Q: What is the target, and where does the binder sit?

A: It is a ribosomal-protein-alanine N-acetyltransferase from Bacillaceae. The site spans a helix, several strands and the neighboring loops.

Q: Here is the target sequence: MEVRIHRLQESDAESLFHFEVANRSFFNKMVPDRGEDYYKFETFNDKLVQLITEQSLGLSTFYLVRDENGTIIGRINLVDFNHSNQSVELGYRISENQSGKGMATLGVKRVLDEVYHQNKIKHISARTTKDNLASQKVLENNGFTYISTDPDEVLLNGVKVNLIHYRWSK

And here is the starting 80-residue minibinder: EEELFRRYLEELERVAGNYIAFRILFRKLRRMAEGNPERARVFFDAVVEALEKYPSLRFIDGYQFVKNDKGRPLIVFLPF

A model of the two together, with the target as the first chain:
Amino acid sequence: MEVRIHRLQESDAESLFHFEVANRSFFNKMVPDRGEDYYKFETFNDKLVQLITEQSLGLSTFYLVRDENGTIIGRINLVDFNHSNQSVELGYRISENQSGKGMATLGVKRVLDEVYHQNKIKHISARTTKDNLASQKVLENNGFTYISTDPDEVLLNGVKVNLIHYRWSK
Amino acid sequence: EEELFRRYLEELERVAGNYIAFRILFRKLRRMAEGNPERARVFFDAVVEALEKYPSLRFIDGYQFVKNDKGRPLIVFLPF
């Protein structure tokens, strides 16, 4: 199995839009749907340009994960770099047809290798839910350490879940 | 620090139509609200109002605007 990562570019707009449309129902099982406007290409493209601007300012980095054929199979985001403590938030999505195949673990590994090489980020926070064992495994297999479970449940898509906090430190 | 929080909150509302300016202030306010339930409530309300007024902001990637089982509003970043 092999995956490649690269930073989001404007030329990715159409292929990423198709990825988001194709996986909309799958993602909505886990998080609230982004709404009908997001799934209109012009709106999506405007958002993508905003993300690239955010990236160029050093606020966040948005990675695409591609398989060996160049097909987009996921997204991995390092969001809201905090200069004061050199920390950032990690989030990711993997396509339904690539789920359960270790692709998220490989993608996150590639991102962490780049983070380590660049030596700018010291800490990465990631949150998932107590019942999302796959996401917990992705984080743990990449050396994220369990920090805490919030004892208060949150309502996510009509389901009460506990949030779990993980941290990676260089 | 309390006056700075209120000033950033007012500025957030003023610049909400500009995505980048909004994101910069969102990051600062979120950090100032961590561990502070009253600030978290006020921040959450301001963000929700901004998202309703300015469709260009509706797509803050990865952030979810949820409440816990005690009704406390939270802004969380989730991978899925």

How are replacements in the binder judged?

A: Each step is compared with the parent, the best design so far. All structures and outcomes are computed predictions about the interface, not measurements.

Q: The first step changes isoleucine 20 to alanine, phenylalanine 26 to alanine, phenylalanine 59 to tyrosine and aspartate 61 to tryptophan. On the target, Ile20 packs against Thr53, Glu54 and Leu57, Phe26 grazes Asp80, Phe59 meets Tyr38 and Lys47, and Asp61 pairs with Arg34 and Arg75. Is predicted binding up, down or flat?

A: Down, sharply. The binder has no reliable predicted placement, so new contacts cannot be read. Lost packing and salt bridges may both contribute.

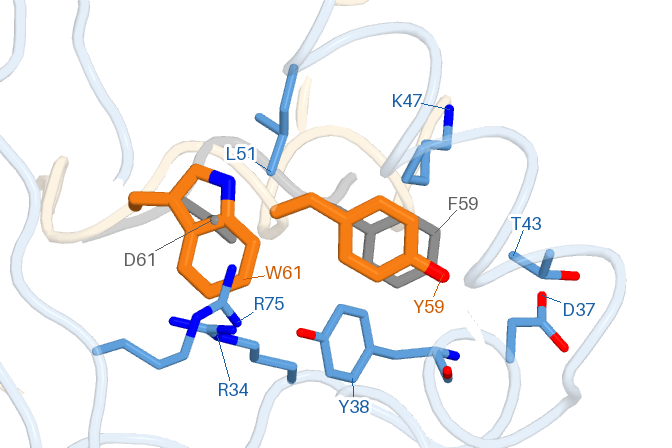
Aspartate 61 to tryptophan and phenylalanine 59 to tyrosine near target Arg34, Tyr38, Lys47 and Arg75, with old side chains gray, new ones orange and target residues blue. Each close-up shows one of several predicted models, with close polar atoms joined by dashes; only those that persist from model to model count as bonds in the text.

Q: Next come tyrosine 19 to glutamine, phenylalanine 26 to leucine, arginine 27 to tyrosine and arginine 72 to phenylalanine. Tyr19 hydrogen-bonds to target Glu54, Arg27 pairs with Asp80, and Phe26 and Arg72 only brush the target. Do these strengthen, weaken or preserve binding?

A: They weaken it, by this estimate. Gln19 bonds to target Lys47 instead, Tyr27 packs without a salt bridge, and Leu26 and Phe72 find no steady partner. This acidic surface may prefer the original polar groups.

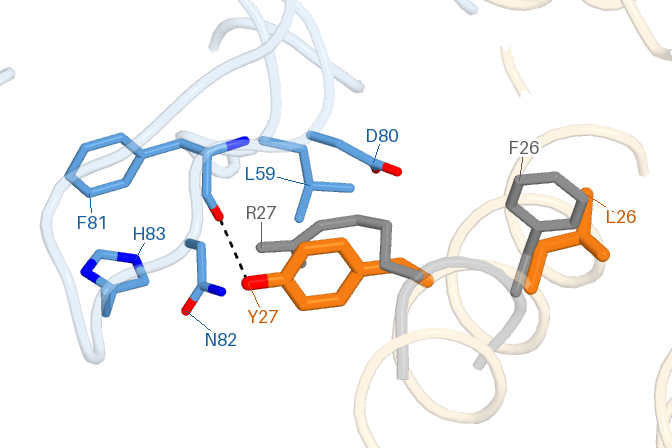
Arginine 27 to tyrosine and phenylalanine 26 to leucine, with target Leu59, Asp80 and Phe81.

Q: Binder Gly62 has no steady target contact. Does glycine 62 to lysine loosen or tighten the grip?

A: It loosens the predicted grip. Lys62 packs against target Val79, while binder Leu78 leaves target Arg127 for Val31. This parent's loop may have to shift to fit a side chain.

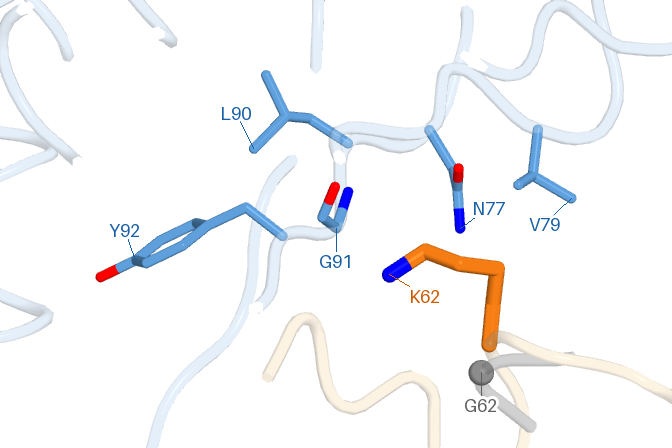
Glycine 62 to lysine, with target Val79 and Tyr92.

Q: Binder Pro79 rests against target Gly91, Tyr92, Arg127 and Thr128. Does proline 79 to alanine damage the interface?

A: No, predicted binding benefits, and this becomes the parent. Ala79 packs against target Tyr92 and Ala126, and its backbone hydrogen-bonds to Ser135 and the Arg127 backbone. Alanine has the amide hydrogen that proline lacks and allows more backbone freedom, which probably helps it pair with the target strand.

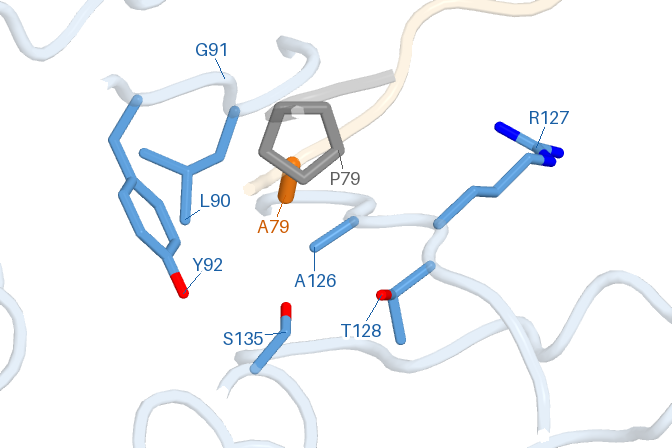
Proline 79 to alanine, with target Tyr92, Ala126, Arg127 and Ser135.

Q: Now take isoleucine 60 to threonine, glycine 62 to lysine, asparagine 68 to threonine and phenylalanine 80 to glutamine. In that order, the old residues touch target Arg34, Arg93 faintly, Asp152, and Met30 and Val31. Should I worry?

A: No, binding is predicted to improve, and all four enter the parent. Gln80 hydrogen-bonds to target Tyr92 and Asn132, Lys62 bonds to the Tyr92 backbone, Thr68 adds packing against Val154, and Thr60 only skims Arg34. The new hydrogen bonds may explain the gain, but no single replacement can be credited. Lys62 was unfavorable alone, so its surroundings may matter.

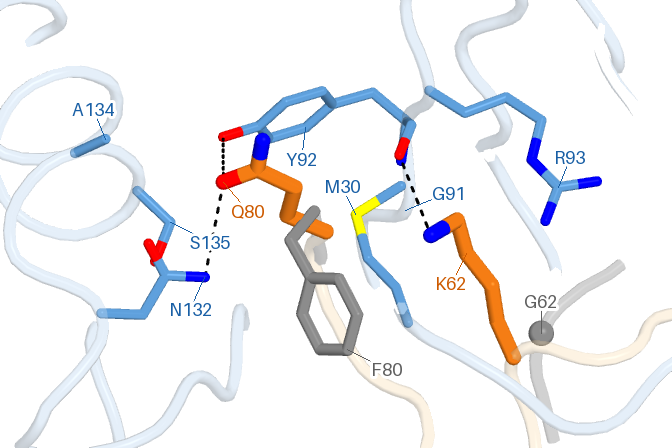
Phenylalanine 80 to glutamine and glycine 62 to lysine, with target Tyr92, Arg93 and Asn132.

Q: Binder Phe77 lies across target Val79, Glu89, Leu90 and Gly91. In which direction does phenylalanine 77 to proline push binding?

A: Downward, in the prediction. Pro77 reaches only Glu89 and Leu90. It covers less of the target sheet and probably distorts the binder's own strand.

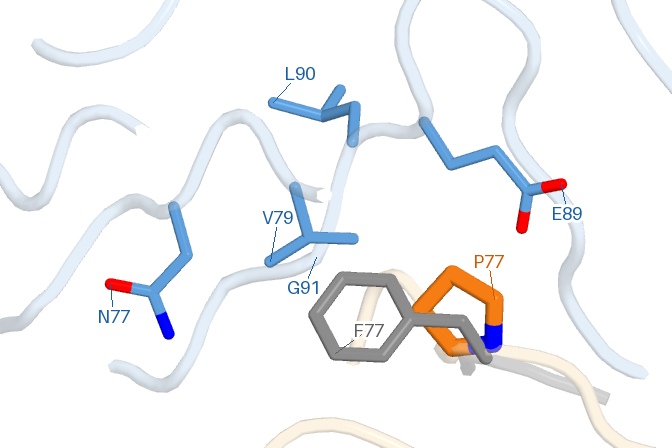
Phenylalanine 77 to proline, with target Val79, Glu89, Leu90 and Gly91.

Q: Binder Val66 packs against target Val154. With valine 66 to leucine, is binding up, down or flat?

A: Flat, as modelled, so valine stays. Leu66 meets the same partner, suggesting that either hydrophobic side chain suffices.

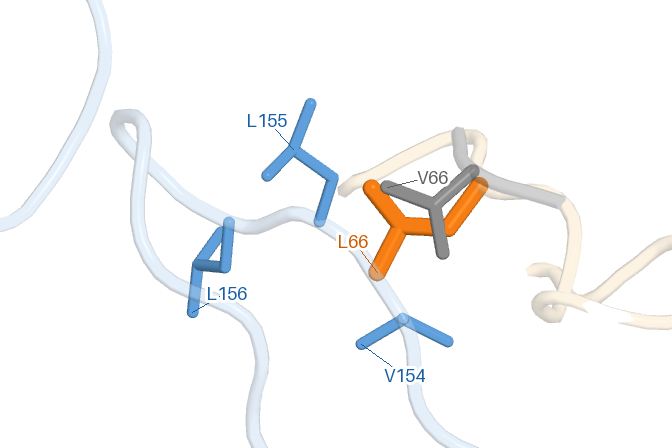
Valine 66 to leucine, with target Val154.

Q: Consider arginine 31 to lysine, aspartate 61 to glutamate, phenylalanine 77 to lysine and alanine 79 to glutamate. On the target, Arg31 bonds to Asn82, Asp61 now pairs with Arg93, Phe77 covers the sheet, and Ala79 bonds to the Tyr92 and Arg127 backbones. What is your estimate?

A: Binding weakens greatly, by this estimate. Lys31 switches to target Ser84, Glu61 loses the salt bridge, and Glu79 loses both backbone bonds. Lys77 still packs, but brings charge to a largely nonpolar patch. Any of these could contribute.

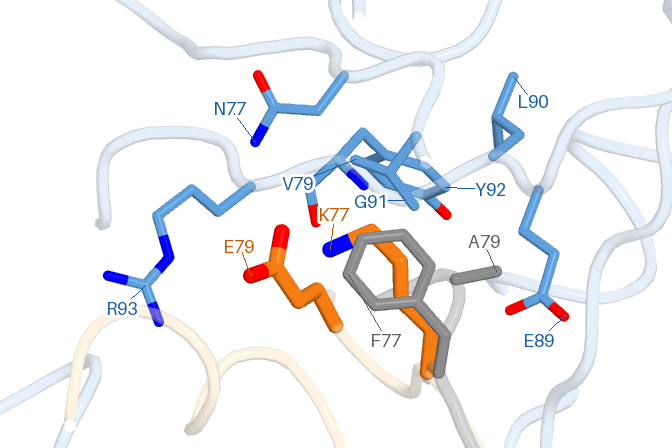
Phenylalanine 77 to lysine and alanine 79 to glutamate, with target Val79, Leu90, Gly91 and Tyr92.

Q: Binder Val42 makes no lasting target contact. Does valine 42 to isoleucine weaken or strengthen the grip?

A: Neither, the predicted grip is essentially unchanged, and valine stays. Ile42 also sits away from the interface.

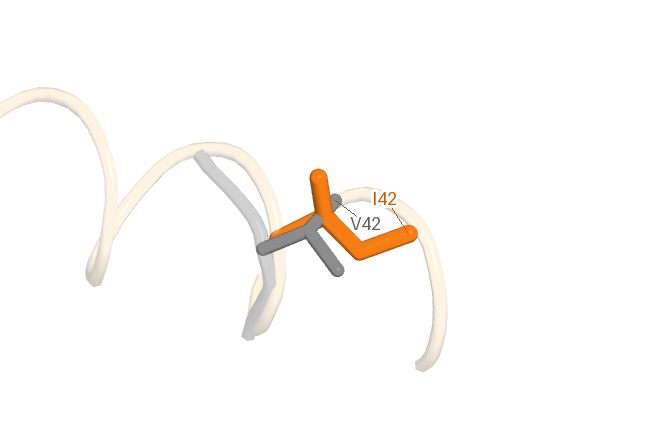
Valine 42 to isoleucine, with no target residue close enough to draw.

Q: Binder Arg31 packs against and hydrogen-bonds to target Asn82. Does arginine 31 to histidine harm the interface?

A: No, predicted binding holds, though the parent is kept. His31 still lies against Asn82 and bonds to the target's Asp80 backbone, apparently an even trade.

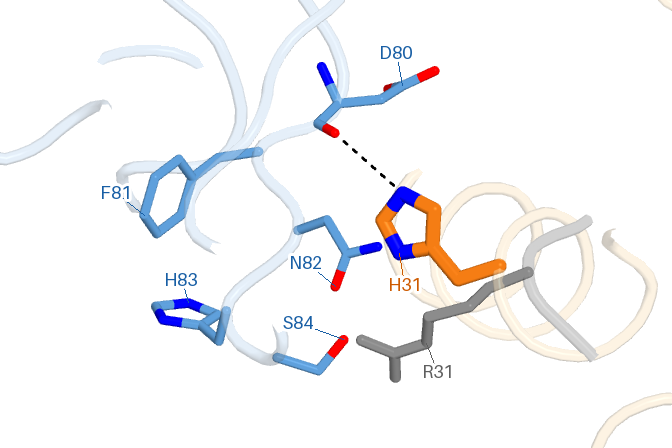
Arginine 31 to histidine, with target Asp80 and Asn82.

Q: What about arginine 23 to aspartate, phenylalanine 26 to tryptophan, arginine 30 to serine and alanine 79 to glutamine? Arg23 pairs with target Glu54 and Asp80, Phe26 grazes Asp80, Arg30 pairs with Glu89, and Ala79 makes its backbone bonds. Should I be concerned?

A: Yes, binding is predicted to worsen greatly. Asp23 puts a negative charge beside target Glu54, and Trp26 and Ser30 have no steady partners. Gln79 hydrogen-bonds to the target backbone at Leu90, Tyr92 and Arg127, but that seemingly cannot offset the other changes, including the lost salt bridges.

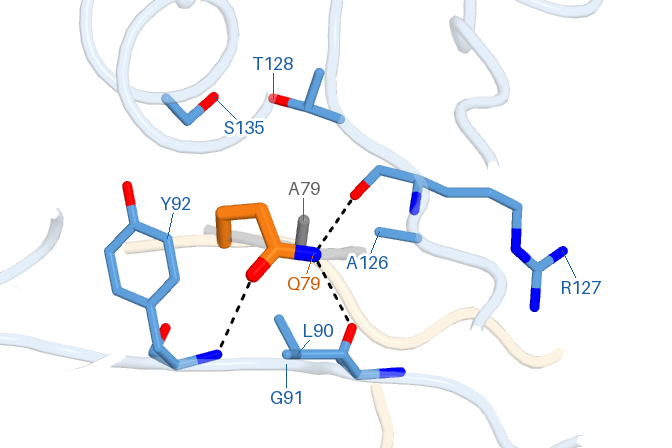
Alanine 79 to glutamine, with target Leu90, Tyr92 and Arg127.

Q: Next are isoleucine 20 to lysine, leucine 57 to glutamate, aspartate 61 to phenylalanine and glutamine 80 to tyrosine. Ile20 packs on the target helix, Leu57 brushes Lys47, Asp61 pairs with Arg93, and Gln80 bonds to Tyr92 and Asn132. Which way does binding move?

A: Far downward, as computed. Glu57 gains a salt bridge to target Lys47, but Lys20 retains only target Leu57, and Phe61 has no steady contact. Tyr80 meets target Met30 and the Tyr92 backbone, giving up Asn132. The losses probably outweigh the new charge pair.

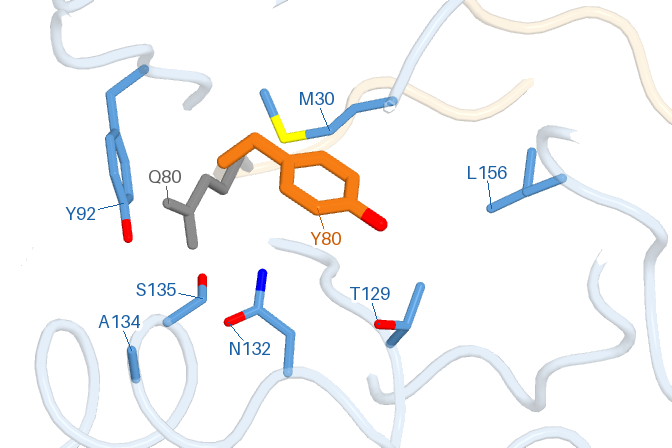
Glutamine 80 to tyrosine, with target Met30, Tyr92 and Asn132.

Q: Binder Phe26 only grazes target Asp80. With phenylalanine 26 to methionine, is binding up, down or flat?

A: Down, steeply, in the prediction. Met26 has no steady target contact, and elsewhere binder Asp61 swaps target Arg93 for Arg75. Direct contacts do not explain so large a drop. The ring may brace the binder's own fold, which would fit the poor showing of every design that replaces it.

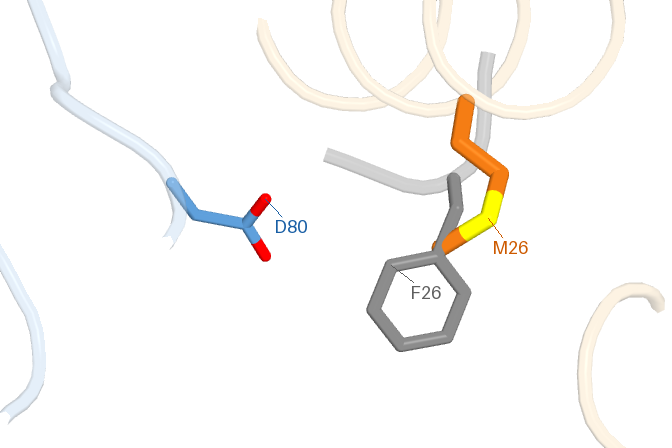
Phenylalanine 26 to methionine, with target Asp80.

Q: Binder Arg30 pairs with target Glu89, close to the like-charged Arg127. Does arginine 30 to lysine strengthen, weaken or preserve binding?

A: It preserves it, by this estimate, and arginine stays. Lys30 pairs with both target Asp80 and Glu89, so either positive side chain seems adequate.

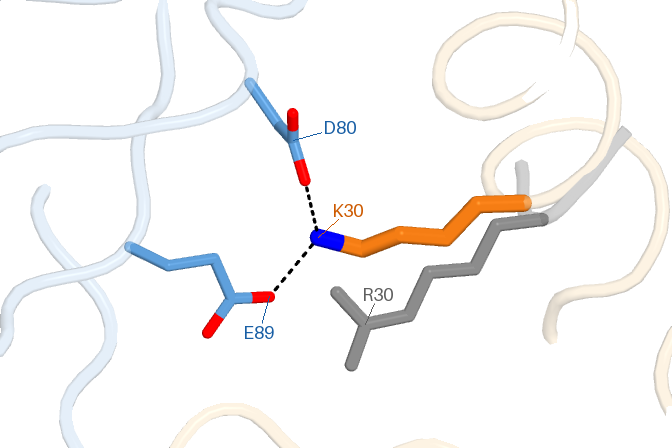
Arginine 30 to lysine, with target Asp80 and Glu89.

Q: Take leucine 57 to methionine, aspartate 69 to lysine, phenylalanine 77 to leucine and glutamine 80 to histidine. On the target, Leu57 brushes Lys47, Asp69 sits by the acidic Asp152 and Glu153, Phe77 covers the sheet, and Gln80 bonds to Tyr92 and Asn132. Is the grip weaker or stronger?

A: Weaker, as predicted. Met57 and Leu77 keep the same partners. Lys69 removes the repulsion with the acids but sits near target Lys160, while His80 bonds to the Tyr92 backbone and loses Asn132. Either change might contribute, but neither is isolated.

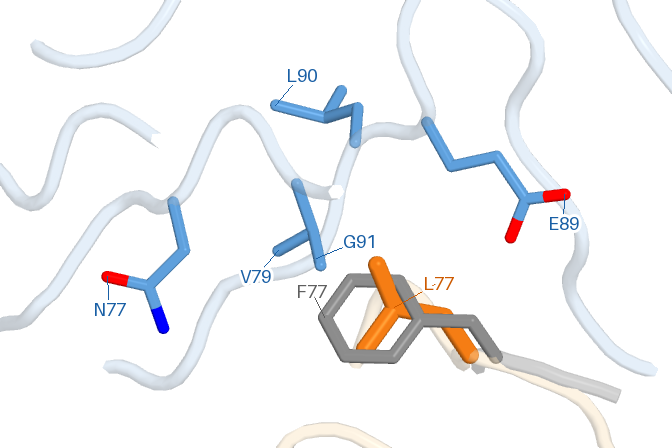
Phenylalanine 77 to leucine, with target Val79, Glu89, Leu90 and Gly91.

Q: Which design is best overall?

A: The parent from the fifth step, with proline 79 to alanine, isoleucine 60 to threonine, glycine 62 to lysine, asparagine 68 to threonine and phenylalanine 80 to glutamine. It is predicted to bind far better than the start, with a confidently modelled interface.

Its sequence is: EEELFRRYLEELERVAGNYIAFRILFRKLRRMAEGNPERARVFFDAVVEALEKYPSLRFTDKYQFVKTDKGRPLIVFLAQ

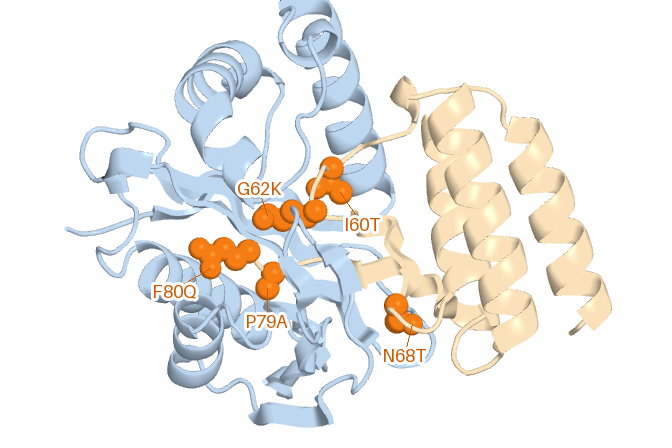
The final complex, with the target pale blue, the binder pale orange and side chains that differ from the start as orange spheres.

Q: What does this target want from a binder?

A: The predictions favor positive side chains at binder positions 23, 27 and 30, facing target Glu54, Asp80 and Glu89, and aspartate at 61 near Arg93. They favor hydrophobic packing from Ile20 on the target helix, Phe59 on Leu51 and Phe62, valine or leucine at 66 on Val154, and Phe77 across the sheet. At the binder's tail, they favor a small Ala79 whose backbone bonds to target Tyr92 and Arg127, and a polar Gln80 reaching Asn132. Several of these preferences rest on contacts and grouped replacements alone.

The clearest things to avoid, by these predictions, are proline at 77 or 79 and the loss of Phe26, however little it touches the target.